# Shaping a nanobody against Rotavirus C non-structural protein 3

The target, the DRBM domain of Rotavirus C non-structural protein 3: PDPLIRLNDCKTKYGIDIICRFYIVLDNDGSIIHMCYMRTGSAEAVAKGRSKKEAKRIAAKDILDQIGL

The starting binder, a nanobody (VHH): DVQLVESGGGLVQPGGSLRLSCAASGFTSSLKNMGWFRQAPGKEREFIGAIWLKVGATYYAVSEKGRFTISRDNSKNTLYLQMNSLRPEDTAVYYCAAARTFSPNPEDPDQYDYWGQGTLVTVSS

Modelled complex:
């Protein structure tokens, strides 16, 4: 299942407060990419991607893994 | 714990280039973010740019885009600041900073746990 869908379901069901921020950043090779910072409670993640959605999906999966949902 | 040591500062003519280094030592595996700041006489500390170490992505203050480049040497725990087309307005003490958390506001100096002593850059004829 899509981590974005899973995370949204968790927000609704458990009242989890998710802080999410996006940045336009430079990758190691100098290319322009998106970065997502995500946090809930003590769990936090950063991820990069070719789009905001891709970066958010990767960060969301990391958060879900950390909180065991 | 973590210690940061900046080097590479000095006197340079306008239009010149300079590369600053920040060597991190100690328990560096705890670091998530590193950044560069500067402080000119009589001014507040100014954010230059930062790197999220896990993903290797860099983020710059809008005002510094194009002239300054942050990079690192993964094998040596060293962060670099390449400064080109230097102007007298760039005269300042340059600081390296590091954080144990992923900093949501990398521009905010309060999000950094460790600071170097700084290295002076003077841009003058």
């Amino acid at each position: 299942p899509d981590p974005l869908i899973r995370l949204n379901d968790c927000k609704t069901k458990y009242g989890i407060d998710i802080i999410c921020r996006f940045y336009i950043v430079l990758d190691n090779d100098g290319s322009i990419i998106h970065m997502c910072y995500m946090r809930t409670g003590s769990a936090e993640a950063v991820a990069k991607g070719r789009s905001k959605k891709e970066a958010k999906r990767i960060a969301a999966k990391d958060i879900l893994d950390q909180i065991g949902l | 714990d973590v210690q940061l040591v900046e080097s590479g500062g000095g006197l340079v003519q306008p239009g010149g280039s300079l590369r600053l280094s920040c060597a991190a030592s100690g328990f560096t595996s705890s670091l998530k973010n590193m950044g560069w700041f500067r402080q000119a006489p009589g001014k507040e500390r100014e954010f230059i740019g930062a790197i999220w170490l896990k993903v290797g992505a860099t983020y710059y203050a809008v005002s510094e885009k194009g002239r300054f480049t942050i990079s690192r040497d993964n094998s040596k725990n060293t962060l670099y600041l390449q400064m080109n087309s230097l102007r007298p307005e760039d005269t300042a003490v340059y600081y390296c900073a590091a954080a144990r958390t992923f900093s949501p506001n990398p521009e905010d100096p309060d999000q950094y746990d460790y600071w170097g002593q700084g290295t002076l850059v003077t841009v003058s004829s």

The site lies mostly on the target's strands, where Y23, V25, L26, M35, Y37 and V46 offer a largely hydrophobic surface. Charged target residues accompany them: R21, E44 and K48 on the strands, and D62 on a helix. The binder meets this surface mainly with two loops, CDR2 and CDR3.

Residues are numbered sequentially along each chain, without an antibody numbering scheme. Every structure and binding effect here is computed, not measured. Each trial makes one or two swaps in the parent, meaning the best design so far.

## 1. T58D/F102R

Might T58D/F102R make this a weaker binder, or a stronger one? Much weaker, by prediction, so the starting design remains the parent.

In CDR2, T58 forms a backbone-to-backbone hydrogen bond with target L26. In CDR3, F102 rests against target Y37, E44, A45 and V46. The variant cannot be placed on the target with confidence, so its contacts are unknown. Arginine may be a poor substitute for a packed ring, even near an acidic residue, and aspartate may unsettle the backbone pairing. The trial cannot separate these effects.

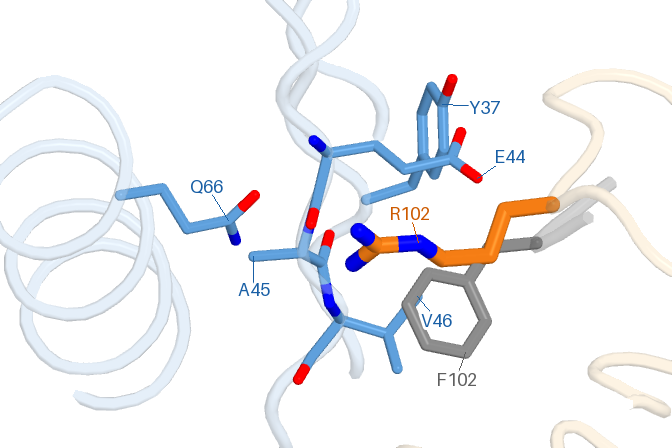
F102R is laid onto the parent's pose, with the old side chain gray, the new one orange, and target Y37, E44, A45, V46 and Q66 blue. The close-ups each come from a single predicted structure, whose polar contacts are dashed; the text counts only contacts that most of the models share.

## 2. V55W

What's the likely effect of V55W? A large loss in predicted binding, and the swap is dropped.

The parent's V55, in CDR2, sits against target V46 and K48 and makes a backbone hydrogen bond to K48. With tryptophan, no reliable pose emerges. Both side chains are hydrophobic, so the likelier problem is fitting a broad double ring where a small branched group sits.

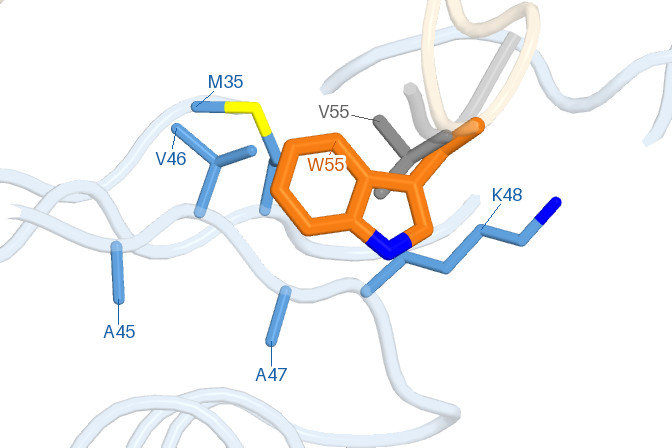
V55W is laid onto the parent's pose beside target M35, A45, V46, A47 and K48.

## 3. R100S/E107D

Which way does affinity move with R100S/E107D? Downward, as modelled, and the parent stays.

Neither R100 nor E107, both in the binder's CDR3, holds a steady contact with the target, yet the variant has no dependable placement. The contacts do not explain the loss. One or both residues may help maintain the loop's shape.

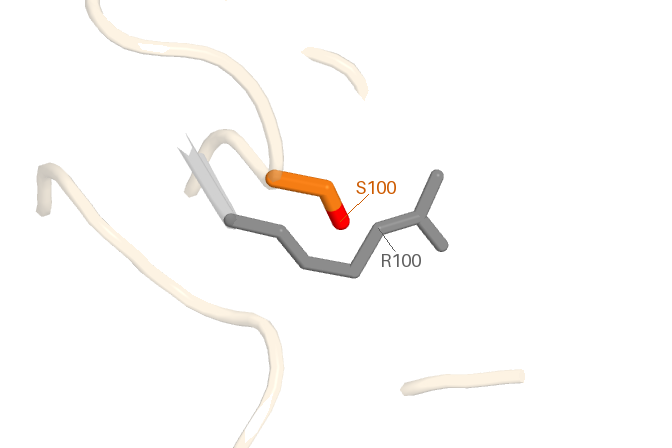
R100S is shown with no target residue close enough to be drawn.

## 4. W52Y

How would binding shift if the binder took on W52Y? It is predicted to weaken sharply, so tryptophan stays.

W52 in CDR2 lies against target Y23 and M35, an aromatic ring and a flexible sulfur-containing chain that both suit a wide, flat partner. The tyrosine variant finds no convincing pose. Being aromatic is apparently not enough here, perhaps because a single ring covers too little of the patch.

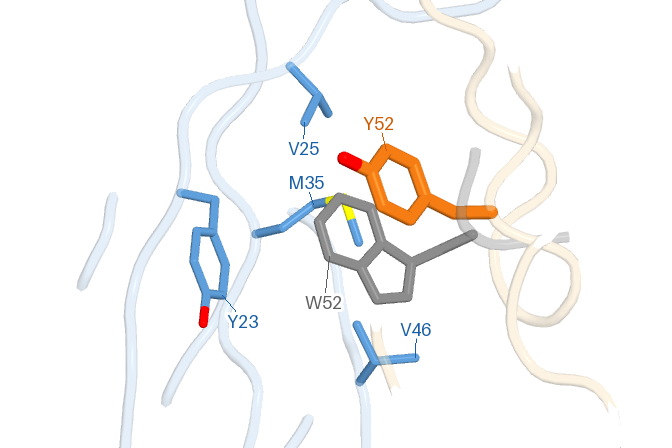
W52Y appears with target Y23, V25, M35 and V46.

## 5. W52M/F102M

Tighter or looser binding after W52M/F102M? Far looser in the prediction, and neither swap is kept.

The parent sets W52 against target Y23 and M35, and F102 against target Y37 and the stretch from E44 to V46. How the variant would sit is uncertain. Methionine remains hydrophobic but replaces a rigid face with a flexible chain, which may pack less well. Either swap, or both, could cause the loss.

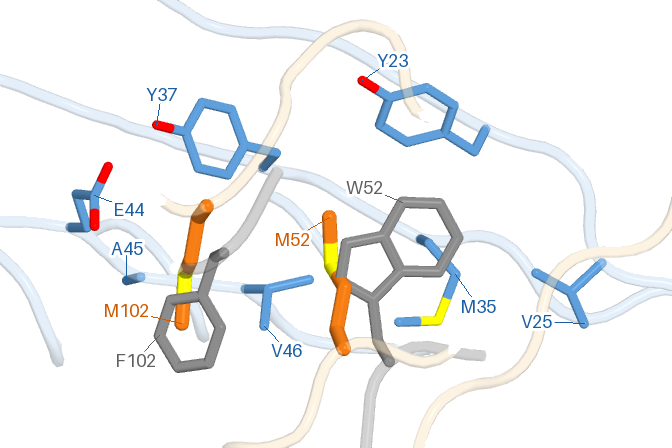
W52M and F102M appear among target Y23, V25, M35, Y37, E44, A45 and V46.

## 6. W52L/P104V

Would W52L/P104V leave the binder stronger or weaker? Much weaker, as computed, so the parent is unchanged.

Besides the packing of W52 on target Y23 and M35, this trial involves CDR3's P104, which touches target Y37 and has a backbone hydrogen bond to Y23. The variant yields no trustworthy contacts. Every replacement of W52 so far accompanies a large loss, which casts suspicion on leucine, although P104V is not tested alone.

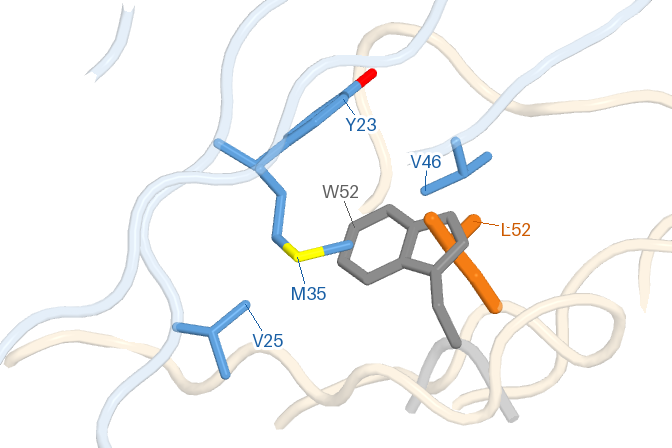
W52L is shown beside target Y23, V25, M35 and V46.

## 7. K54I

What is K54I likely to do? It is expected to cost a great deal of binding, and lysine is retained.

K54 in CDR2 does two jobs: it packs against target V46, and its positive tip forms a salt bridge with target D62. Isoleucine offers hydrocarbon but no charge, and the variant has no well-defined pose. Losing the salt bridge is a plausible cause, though the shorter, branched shape may also matter.

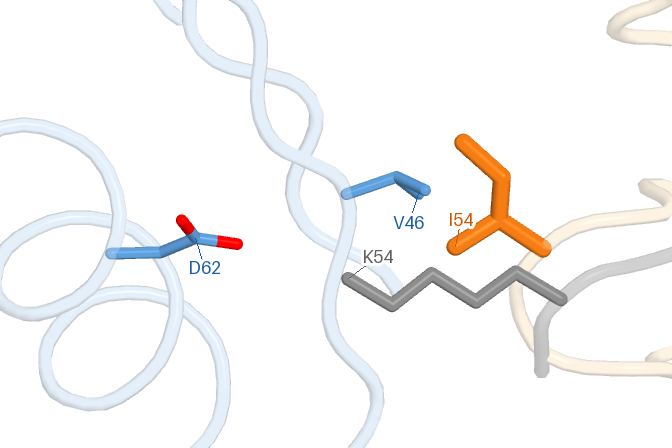
K54I is shown with target V46 and D62.

## 8. A57F

In which direction does A57F take affinity? Steeply downward, by prediction, so alanine remains.

The parent's A57, in CDR2, meets target V25 with only a methyl group for a side chain. The phenylalanine variant cannot be positioned reliably. The loop probably runs too close to the target here to admit a ring, however well its chemistry matches.

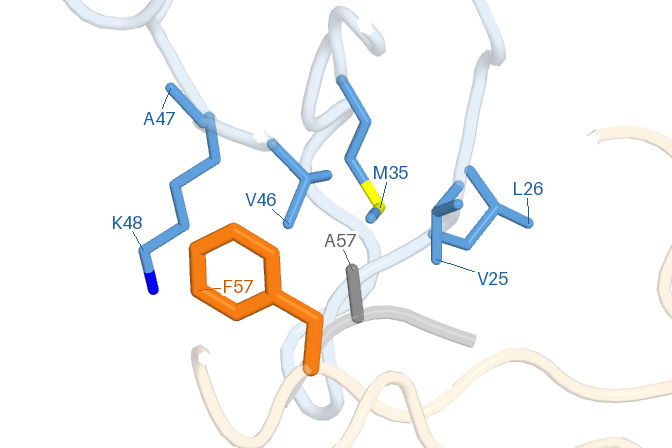
A57F appears with target V25, L26, M35, V46, A47 and K48.

## 9. P104I

How would binding respond to P104I? It is predicted to stay about the same, and the parent keeps proline.

Like proline, I104 touches target Y37 and makes the backbone hydrogen bond to Y23. It adds packing against target R21, while the binder's F102 loses contact with target A45. Proline's ring thus seems dispensable, and an added contact need not bring a net gain.

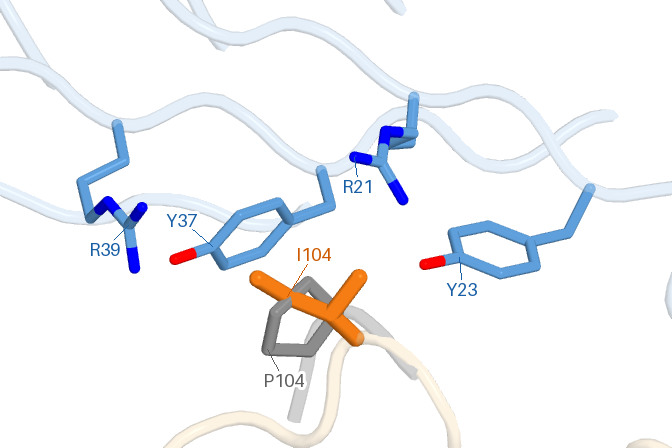
P104I is shown near target R21, Y23, Y37 and R39.

## 10. T58V

Tighter or looser after T58V? Neither, really, as modelled, so threonine stays.

The backbone-to-backbone hydrogen bond with target L26 is present before and after. Valine has nearly the shape of threonine but lacks its hydroxyl, which suggests that the hydroxyl contributes little.

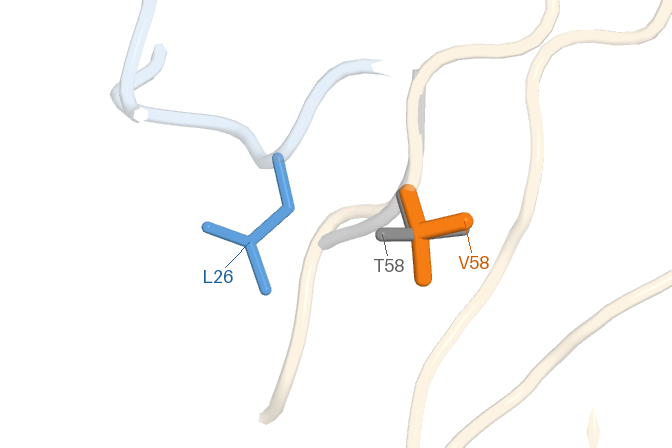
T58V is shown beside target L26.

## 11. V55Y

Might V55Y strengthen this binder, or weaken it? The prediction is a far weaker binder, and the swap is set aside.

Valine's fit against target V46 and K48 gives way to a complex too uncertain to interpret. Tyrosine and tryptophan fare alike at this CDR2 position, supporting the inference that it lacks room for a large aromatic side chain.

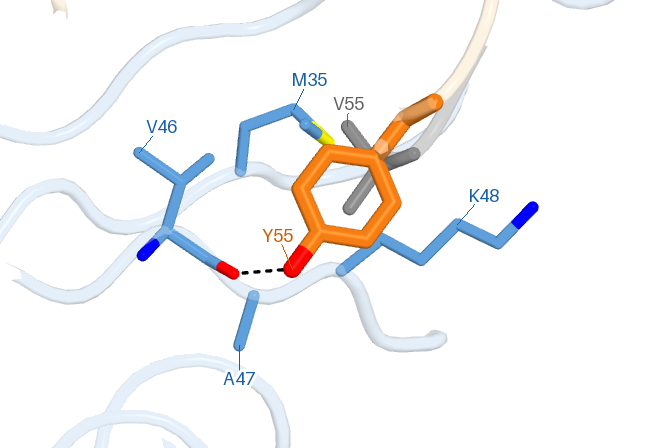
V55Y appears with target M35, V46, A47 and K48.

## 12. F102H

What's the likely effect of F102H? A gain in predicted binding, and this variant becomes the parent.

H102 preserves phenylalanine's packing against target Y37, E44, A45 and V46, and adds a backbone hydrogen bond to E44. Elsewhere, the binder's V55 gains contact with target A47, and its P104 with target R21. Histidine is a flat ring that can also hydrogen-bond, which plausibly suits a patch mixing hydrophobic and polar groups. Since the swap is made alone, the gain belongs to it.

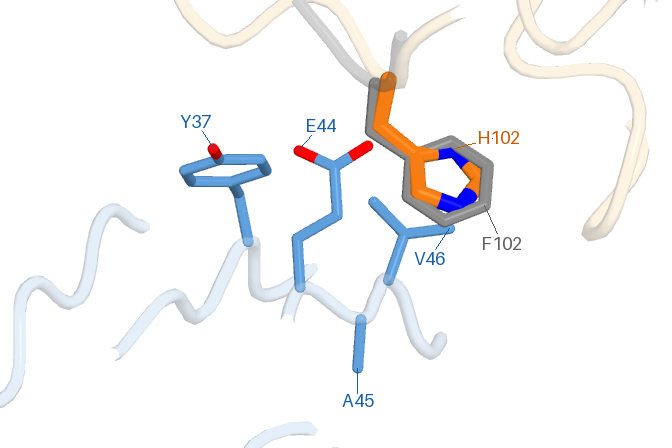
F102H is shown against target Y37, E44, A45 and V46.

## 13. V55I/G56S

Which way does affinity move with V55I/G56S? Upward, as computed, so both swaps join H102 in the new parent.

Before the swaps, V55 touches target M35, V46, A47 and K48. I55 gives up M35 but keeps the rest, including the backbone hydrogen bond to K48. Its CDR2 neighbour S56, like the glycine it replaces, only grazes target L26, D27 and N28. Relative to the parent, the binder's Y59 and P106 pick up packing on target Y23, while P104 loses target R21.

Isoleucine may fill the space a little better without the bulk of a ring, and serine may make the loop less flexible. Neither is tried alone, so the credit stays with the pair.

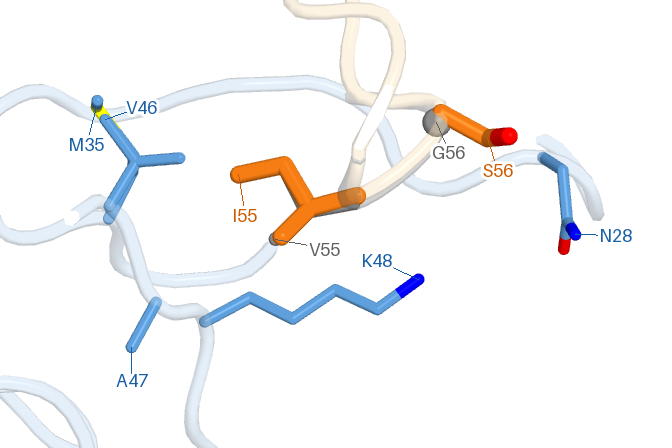
V55I and G56S appear with target N28, M35, V46, A47 and K48.

## 14. P104Y

How would binding shift with P104Y? It is expected to hold about level, so the swap is not carried forward.

Y104 retains the contact with target Y37 and the backbone hydrogen bond to Y23, and also reaches target R21. This echoes isoleucine at the same position. There appears to be room for quite different side chains, with little reward for touching R21.

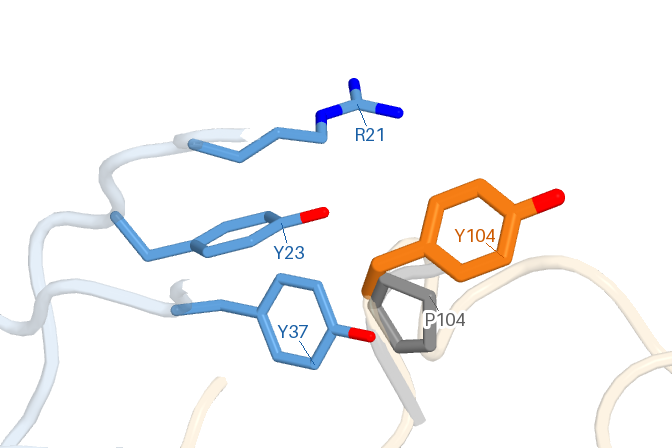
P104Y is shown near target R21, Y23 and Y37.

## 15. T58N

Tighter or looser binding after T58N? Looser, by prediction, and the parent stands.

N58 still pairs its backbone with target L26, and the binder's W52 even gains contact with target V46, so the contacts do not account for the loss. One inference is that threonine and valine, both branched at the beta carbon, favor the extended backbone that such pairing needs, while asparagine does so less. The loss with the pair containing T58D fits this idea without proving it.

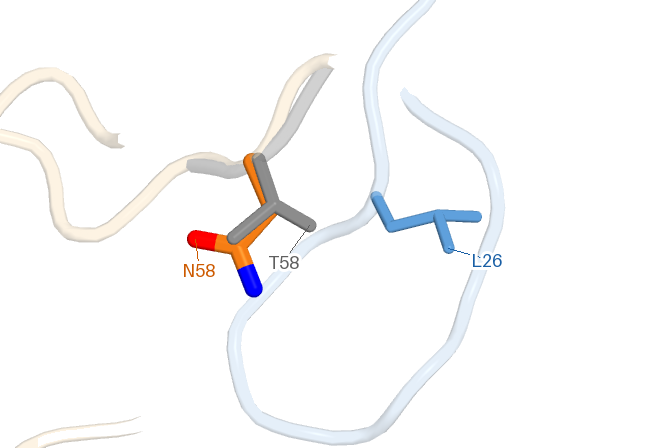
T58N is shown beside target L26.

## 16. P104Y/N105D

Would P104Y/N105D make a weaker binder or a stronger one? Just an equivalent one, as modelled, and neither swap is adopted.

Y104 again adds target R21 to proline's contacts with Y37 and Y23, and the binder's W52 gains target V46. In CDR3, N105 hydrogen-bonds to target R21 in the starting design, but in this parent it merely brushes Y23, as does D105. Aspartate could in principle pair with the arginine, yet no salt bridge appears.

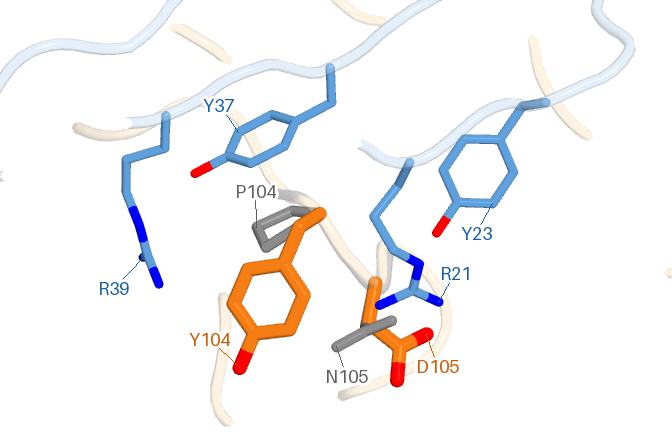
P104Y and N105D appear with target R21, Y23, Y37 and R39.

## 17. T101S

What is T101S likely to do? No real change in binding is predicted, and the parent is retained.

T101 in CDR3 makes only glancing contact with target E44, and so does serine. The swap keeps the hydroxyl and removes a methyl group that seems to do little at the interface.

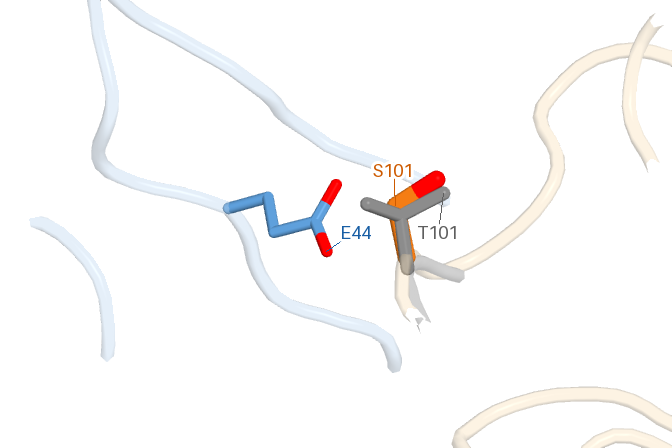
T101S is shown near target E44.

## The best design and what the target wants

The best design overall comes from trial 13 and carries V55I/G56S/F102H: DVQLVESGGGLVQPGGSLRLSCAASGFTSSLKNMGWFRQAPGKEREFIGAIWLKISATYYAVSEKGRFTISRDNSKNTLYLQMNSLRPEDTAVYYCAAARTHSPNPEDPDQYDYWGQGTLVTVSS

It is predicted to bind far better than the starting design, and its modelled interface carries moderate confidence.

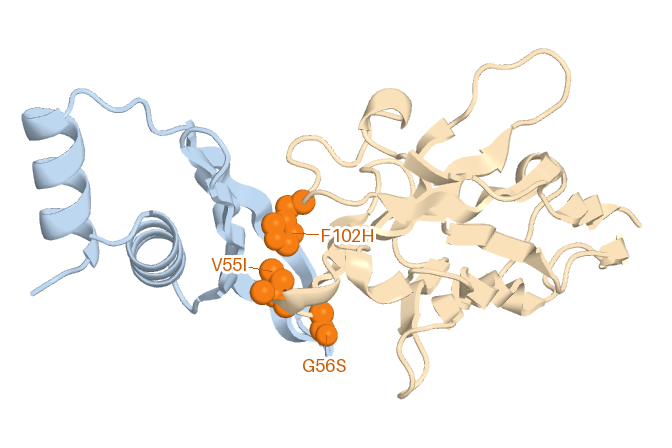
The whole final complex shows the target in pale blue and the binder in pale orange, with the side chains changed by V55I/G56S/F102H as orange spheres.

The predictions favor a CDR2 closely fitted to the target's strands. That means broad W52 against target Y23, V25 and M35, positively charged K54 reaching target D62, and small A57 against target V25. Binder position 55 suits a branched aliphatic side chain along target V46 to K48, with isoleucine doing best in the company of S56. Position 58 pairs its backbone with target L26 and accepts threonine or valine. The binder's Y59 covers target Y23 and V25, and its framework Y60 covers L26, though neither is varied.

In CDR3, the predictions favor histidine at 102, a ring that packs against target Y37 and E44 to V46 and comes with an added hydrogen bond. P106 rests on target Y23. Position 104 is tolerant, keeping its backbone hydrogen bond as proline, isoleucine or tyrosine.

They argue against large rings at binder positions 55 and 57, replacing W52, trading K54 for isoleucine, and asparagine at 58. They also urge caution with changing R100 and E107 together, since even residues without a steady target contact can matter to predicted binding.